Interviewer: How does an antibody grip loops where exposed aromatic rings sit among acidic side chains and bare glycine backbone? That is the problem posed by a pentapeptide repeat-containing protein from Lentzea.

The target sequence is: MTLRGTRFSGRADFTGTRFGSDLDCSGVRFGGRAVFRRAWFAGAASFAGTWFRGREDFVEAAFGGESSFENTRFENTRFGHRVHAG

The starting Fv, with heavy chain (HC) and light chain (LC) each numbered sequentially, is: VH: QVQLVQSGGGVVQPRRSLRLSCAASGFTESTPQMHWVRQAPGKGLEWVAVIFLRRGRTYYADSVKGRFTVSRDNSKNTLYLQMNSLRAEDTSVYYCARVEFPFEPPEFLGFGLDTWGQGTLVTVSS VL: QPVLTQPPSASGSPGQRVTISCSGSSSYYGYTAMNWYQQLPGTAPKLLIYSNSNRPSGVPDRFSGSKSGTSASLAISGLQSEDEAVYYCAAKEIFRPNDLVFGGGTKLTVL

This is the structural model for those sequences.
């Protein structure tokens, strides 16, 4: 499943969602809250270059495959100000 | 029932190499990750490495990066840890462990290391 | 460097309730799942609690886990002599999400 480059203007809610294959969220812009609470990633999950303009939520998310947050932007994160994880 | 049976440990001098083996039996249909975790005598657990089995990607702790390599022989269902340029601080019991990711969780599943091998002692001694 | 901090030791008498804490050094641990492992003397670790509060099959219900913010807690009620072990919390590494991190371990003594 690929969402590469997609723009979400409002809340994006994936609570409890089961991603059975690879998820490509690279370069996605989340304008509102992006909720992956209890999401289940069976494959790889890329958030590389993703822009979280609203607050993100990965509480209890499960990553079965490799994940990436390389160069991910967080504007209103609960994680403090981490800009461009490396 | 899945079991992880380890072998290949021993006593070696610094700067030498060893290869550890972790043979799996009776895998279920989804084992996405295998890990190596070590424990120095009298110390706590230290994560060493992971292999993500679908794409074969590997990641390593900084303390071993460049010296250790994880590989897998799919035909034998066996995981290897190749340890090069060994140092005294690598002295540990080495465990292989797996993450099982069942396709239907009735409740939330953490990424727990749910099956562990018995451990293999590696002693690096001059 | 993200760290999971546990007290180095804990103790209790048979029948008592003991709590072992695990504190994350960064707000990142506010949303990561916390797992707990029991290591009996001379044995490999065993998964005790996964995803903050769930028990694998075969783990008695006197073991319970909880998490609030960046702090997690393992509770052992009805303490028994066979509970004497080292207990580790573990979570994903914050900045390297493919890595795991373990707490330093808590040695539980049953008096």
């Amino acid at each position: 499943m690929t969402l590469r480059g997609t723009r979400f203007s409002g809340r994006a809610d994936f609570t409890g969602t089961r991603f059975g294959s690879d998820l490509d969220c690279s370069g996605v812009r989340f304008g509102g809250r992006a909720v992956f609470r209890r999401a289940w990633f069976a494959g790889a999950a890329s958030f590389a270059g993703t822009w979280f303009r609203g607050r993100e939520d990965f509480v209890e998310a499960a990553f079965g495959g490799e994940s990436s947050f390389e160069n991910t932007r967080f504007e209103n994160t609960r994680f403090g100000h981490r800009v461009h994880a490396g | 029932q899945v079991q992880l049976v380890q072998s290949g440990g021993g006593v070696v001098q610094p700067r030498r190499s060893l290869r550890l083996s972790c043979a799996a039996s009776g895998f279920t249909e989804s084992t996405p990750q295998m890990h190596w975790v070590r424990q120095a005598p009298g110390k706590g657990l230290e994560w060493v490495a992971v292999i993500f089995l679908r794409r074969g990607r590997t990641y390593y702790a900084d303390s071993v990066k460049g010296r250790f390599t994880v590989s897998r022989d799919n035909s034998k269902n066996t995981l290897y840890l190749q340890m090069n340029s060994l140092r005294a601080e690598d002295t540990s019991v080495y465990y292989c462990a797996r993450v099982e990711f069942p396709f239907e969780p009735p409740e939330f599943l953490g990424f727990g290391l749910d099956t562990w091998g018995q451990g293999t002692l590696v002693t690096v001694s001059s | 460097q993200p760290v999971l901090t546990q007290p180095p030791s804990a103790s209790g008498s048979p029948g008592q309730r003991v709590t072992i804490s695990c504190s994350g050094s960064s707000s990142y641990y506010g949303y990561t799942a916390m797992n707990w492992y029991q290591q009996l003397p001379g044995t490999a670790p065993k998964l005790l609690i996964y995803s903050n509060s769930n028990r694998p099959s075969g783990v008695p219900d006197r073991f319970s886990g909880s998490k609030s913010g960046t702090s997690a807690s393992l509770a052992i009620s009805g303490l028994q002599s066979e509970d004497e072990a080292v207990y580790y919390c573990a979570a994903k590494e914050i900045f390297r999400p493919n890595d795991l991190v373990f707490g330093g371990g808590t040695k539980l003594t049953v008096l």

Designer: Every structure and binding effect here is inferred by computation, not observed.

Interviewer: HC R54 forms a salt bridge with target D22, and HC F101 lies against target W40, F41, A42, A62 and G64. If built, would an R54D plus F101D design beat the start?

Designer: Probably not; it would fall short, and the model finds no reliable pose. Aspartate could repel D22 or leave the nonpolar patch uncovered, but the two effects can't be separated.

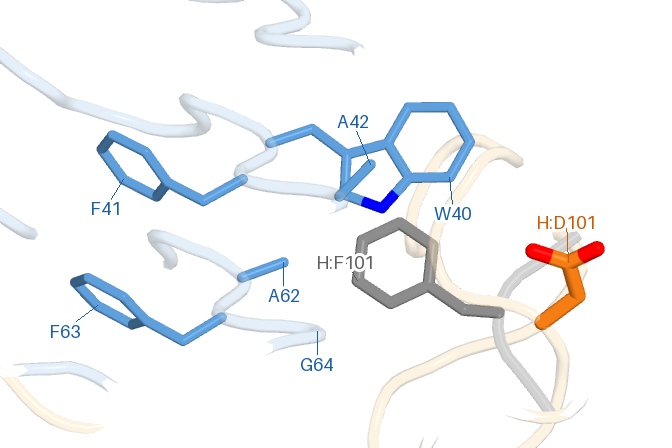
HC F101D, overlaid on the earlier pose near target W40, A42 and G64, with the old side chain gray, the new orange and target residues blue. Throughout, dashed lines are the polar contacts of just the one model drawn; a bond that most other predictions lack is treated as absent in the text.

Interviewer: LC S51, in CDR-L2, has no consistent contact. Does S51H improve recognition?

Designer: No, predicted recognition is unaffected. Histidine hydrogen-bonds to the target's E60 backbone, perhaps only replacing a bond to water.

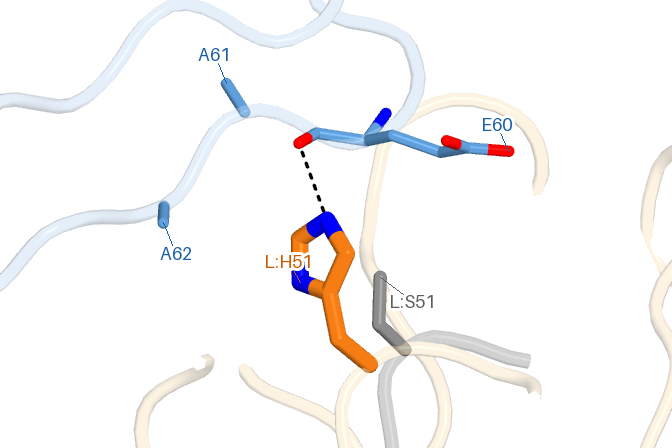
LC S51H beside target E60, A61 and A62.

Interviewer: HC F52, in CDR-H2, rests on target G65 and E66. I need a binder at least as good as the running best. Does F52L clear that bar?

Designer: No, it is predicted to fall short, with no dependable pose. A flat ring may cover exposed glycine backbone better than branched leucine.

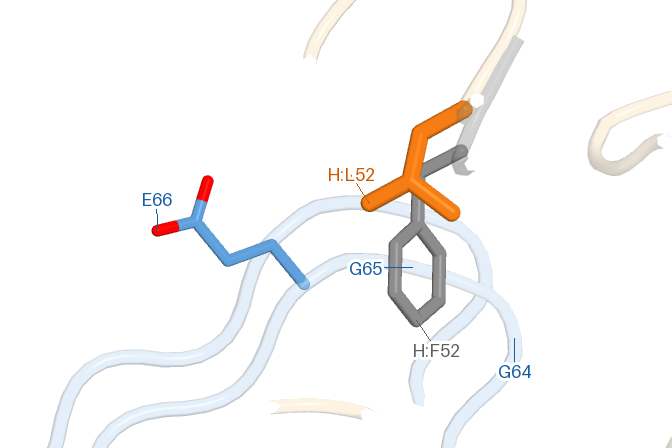
HC F52L with target G64, G65 and E66.

Interviewer: HC F111, in CDR-H3, covers target A62, F63 and G64. Would an F111W design beat the running best?

Designer: Probably not; they'd be even. Tryptophan makes no lasting contact, suggesting that phenylalanine's packing there is dispensable.

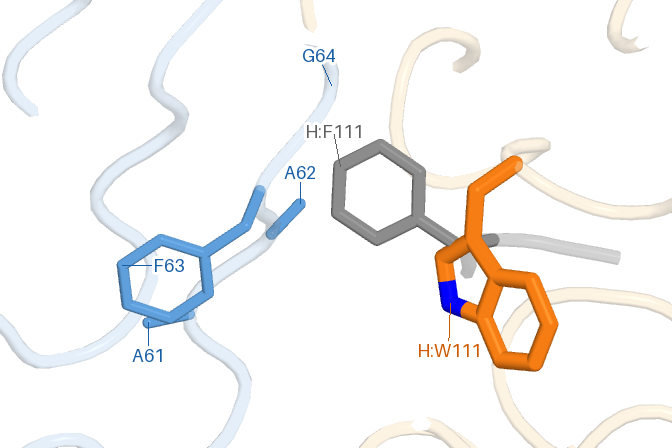
HC F111W near target A62, F63 and G64.

Interviewer: HC R55 also pairs with target D22. Does R55M improve recognition?

Designer: No, modelled recognition is about the same. Methionine merely grazes target E66, while several LC contacts rearrange. HC R54 may be enough to satisfy D22.

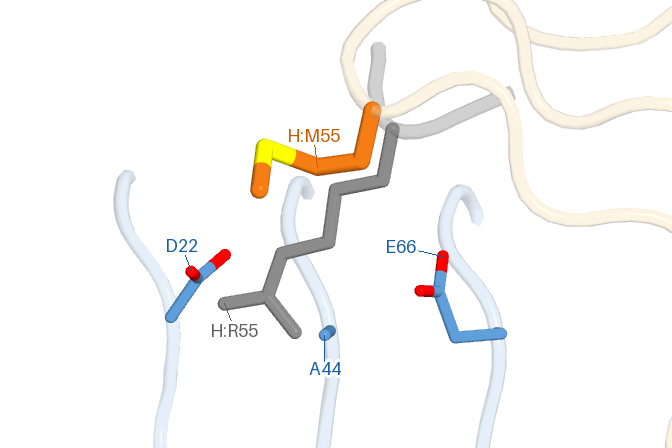
HC R55M with target D22, A44 and E66.

Interviewer: Take HC F111M with LC P97S. The phenylalanine covers target A62 through G64, and the proline touches target F69. Does this design at least match the running best?

Designer: Yes, it is predicted to surpass it by far, and becomes the running best. M111 only brushes F63 and S97 has no stable contact, but LC Y31 gains target E56 and D57, and LC I94 gains target F58. More flexible residues may let neighboring loops settle, though neither substitution can take sole credit.

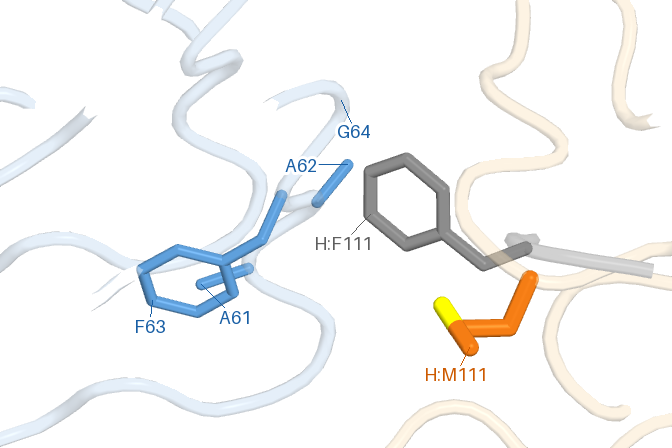
HC F111M near target A62, F63 and G64.

Interviewer: LC K92, in CDR-L3, lies against target F63 and hydrogen-bonds to target S67. Would a K92G design bind better?

Designer: Probably not; it would fall short. Both contacts disappear, as expected when no side chain remains to reach across.

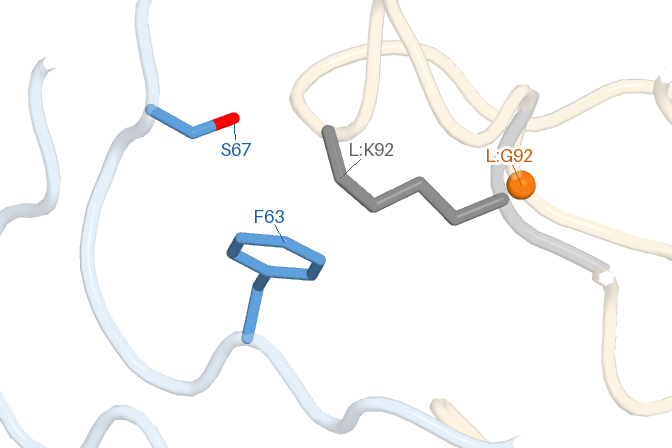
LC K92G with target F63 and S67.

Interviewer: HC F103 bonds through its backbone to target R18, and LC S27 touches target F79. Do F103Y and S27D together improve recognition?

Designer: No, computed recognition is essentially unchanged. D27 still touches F79, while Y103 loses its contact and CDR-H1 loses packing on target G64. Those contacts seem to contribute little.

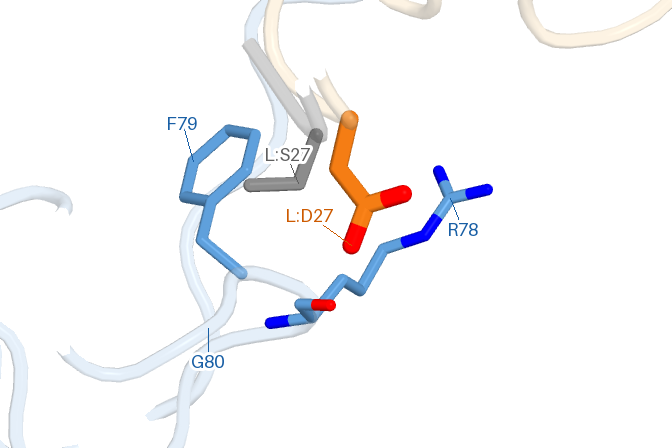
LC S27D beside target R78, F79 and G80.

Interviewer: Back to LC K92, with its contacts to target F63 and S67. Does K92R hold its own against the running best?

Designer: Yes, and it is predicted to surpass it, so R92 carries forward. Arginine hydrogen-bonds to the backbone of target F63 and G65; its broad guanidinium group probably bridges carbonyls better than lysine's single amine. LC I94 also gains a backbone bond to S67, though it leaves target F58.

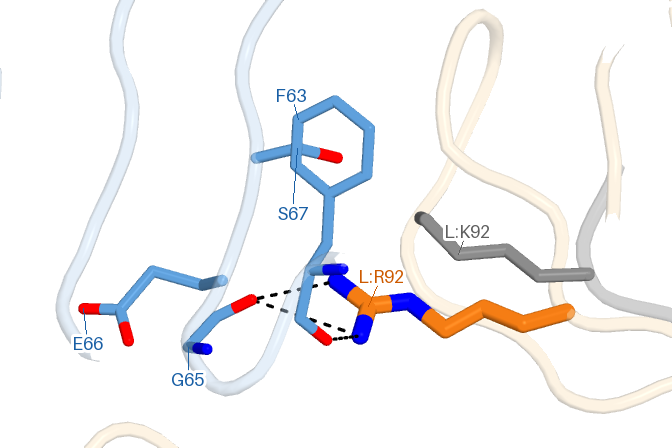
LC K92R with target F63, G65 and S67.

Interviewer: LC N98 sits against target E66 and hydrogen-bonds to both backbone and side chain of target S67. Would an N98L design beat the running best?

Designer: Probably not; it would fall far short. Leucine only skims G65 through S67, and LC R92 loses its bond to G65. Leucine is similar in size, so the missing amide is the likely cause.

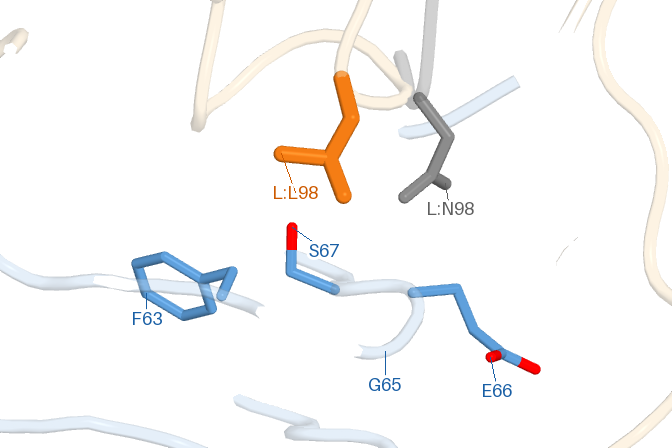
LC N98L with target G65, E66 and S67.

Interviewer: HC F101 covers the target patch around W40, while HC F103 contacts target R18 and A42. Does F101E with F103E improve recognition?

Designer: No, predicted recognition holds level. E103 disengages, but E101 forms a salt bridge with R18, and both touches and hydrogen-bonds to W40. Polar contacts apparently make up for lost packing, so this position need not be aromatic.

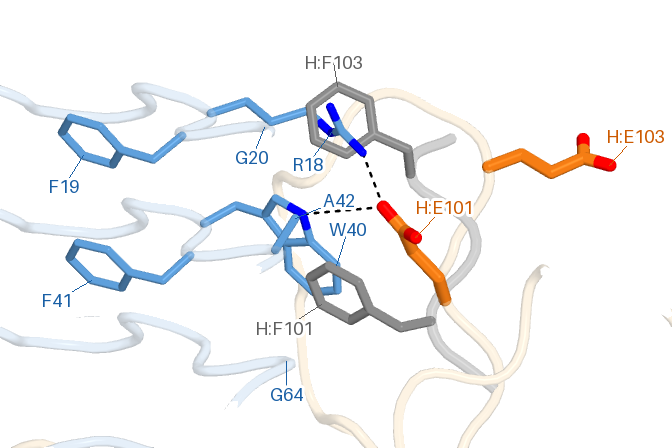
HC F101E and F103E near target R18, W40 and A42.

Interviewer: Consider N98R, replacing the LC amide that contacts target E66 and S67. Is that design at least as good as the running best?

Designer: No, it is predicted to be far worse. Despite the nearby acid, arginine finds no steady partner, and LC R92 again loses target G65. It is probably too long for this spot.

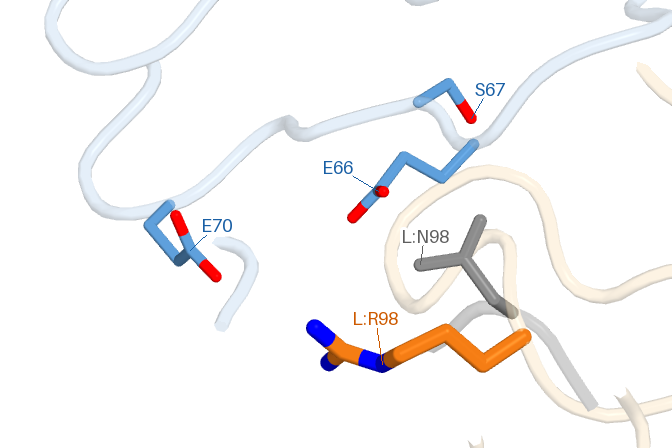
LC N98R near target E66, S67 and E70.

Interviewer: What about HC F103W with LC N98H? The old residues contact target R18 and A42, and target E66 and S67, respectively. Would that design win?

Designer: Probably not; it would fall short. W103 keeps its contacts and adds packing against target R18 and G20. H98 retains E66 and the S67 backbone bond but loses the side-chain bond. That loss may matter, although the pairing leaves the cause uncertain.

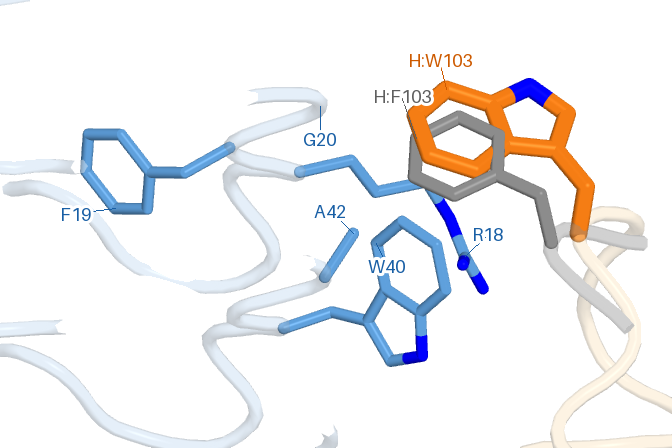
HC F103W with target R18, G20 and A42.

Interviewer: LC I94 leans on target F63, and its backbone bonds to target S67. Does I94R improve recognition?

Designer: No, predicted recognition worsens sharply. Arginine holds no contact, the pose shifts, and LC Y28 loses target F79 and V83. A compact hydrophobic side chain probably helps seat CDR-L3.

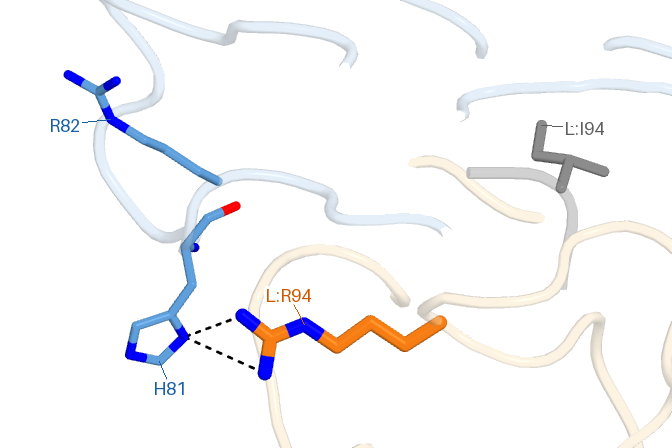
LC I94R near target H81 and R82, with the old binder overlaid on the new pose.

Interviewer: LC Y28, in CDR-L1, rests against target F79 and V83. Does Y28W meet the standard of the running best?

Designer: Yes, it is predicted to exceed it, and becomes the running best. Tryptophan keeps V83 and trades F79 for target F74. Its larger ring probably covers this hydrophobic patch more fully.

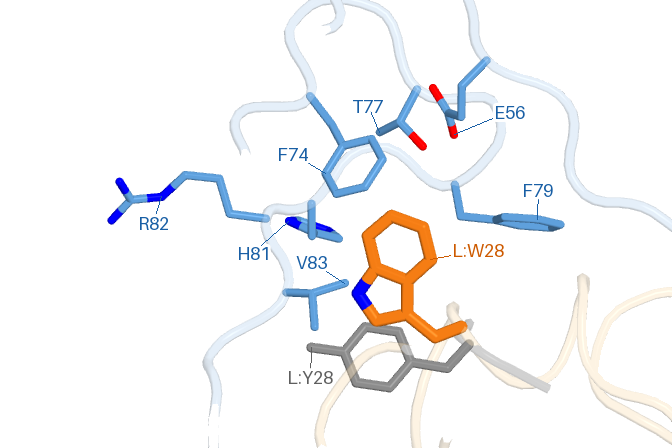
LC Y28W among target F74, F79 and V83.

Interviewer: HC R57 touches target E66, and LC N98 contacts both E66 and S67. Would a design with R57N and N98S beat the running best?

Designer: Probably not; it would fall far short. N57 keeps its packing and hydrogen-bonds to E66, but S98 loses contact, and LC W28 leaves target F74 and V83. Serine may be too short, though R57N could share the blame.

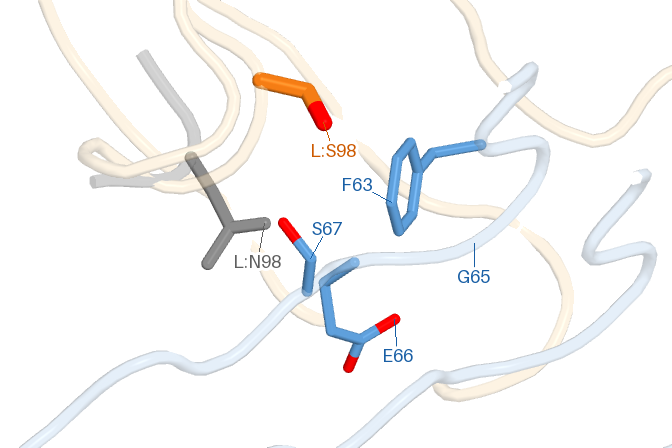
LC N98S near target G65, E66 and S67.

Interviewer: Which design is best overall?

Designer: The one carrying HC F111M and LC P97S, K92R and Y28W. It is predicted to bind far better than the start, with a confidently modelled interface.

Its sequence is: VH: QVQLVQSGGGVVQPRRSLRLSCAASGFTESTPQMHWVRQAPGKGLEWVAVIFLRRGRTYYADSVKGRFTVSRDNSKNTLYLQMNSLRAEDTSVYYCARVEFPFEPPEFLGMGLDTWGQGTLVTVSS VL: QPVLTQPPSASGSPGQRVTISCSGSSSWYGYTAMNWYQQLPGTAPKLLIYSNSNRPSGVPDRFSGSKSGTSASLAISGLQSEDEAVYYCAAREIFRSNDLVFGGGTKLTVL

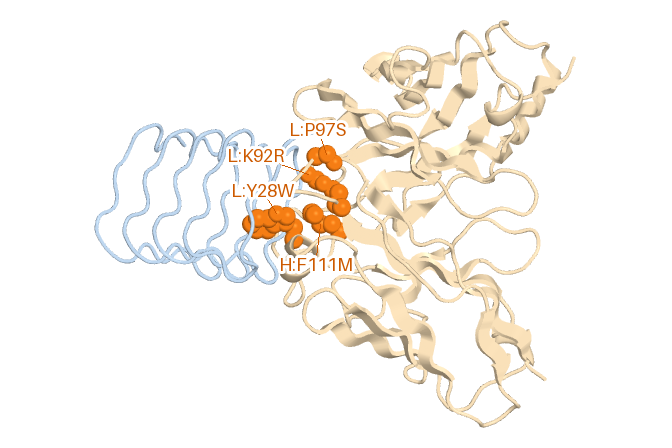
The final complex, with the target pale blue, the binder pale orange and side chains that differ from the start as orange spheres.

Interviewer: What does this target want from a binder?

Designer: The predictions favor a close fit along target F63 through S67: arginine at LC 92 for the backbone, a small amide at LC 98 for S67, a compact hydrophobe at LC 94 and a flat ring at HC 52. They also favor HC M111 and LC S97 as a pair, and a large aromatic at LC 28 against target F74 and V83. LC Y31 spreads across target E56 through V59, and HC R54 pairs with target D22, though neither is varied alone.

HC 55, HC 103, LC 27 and LC 51 look more tolerant, and HC 101 accepts glutamate alongside F103E. The predictions argue against aspartates at HC 54 and 101 together, leucine at HC 52, glycine at LC 92 and arginine at LC 94. Every design that replaces LC N98 is predicted to bind less well.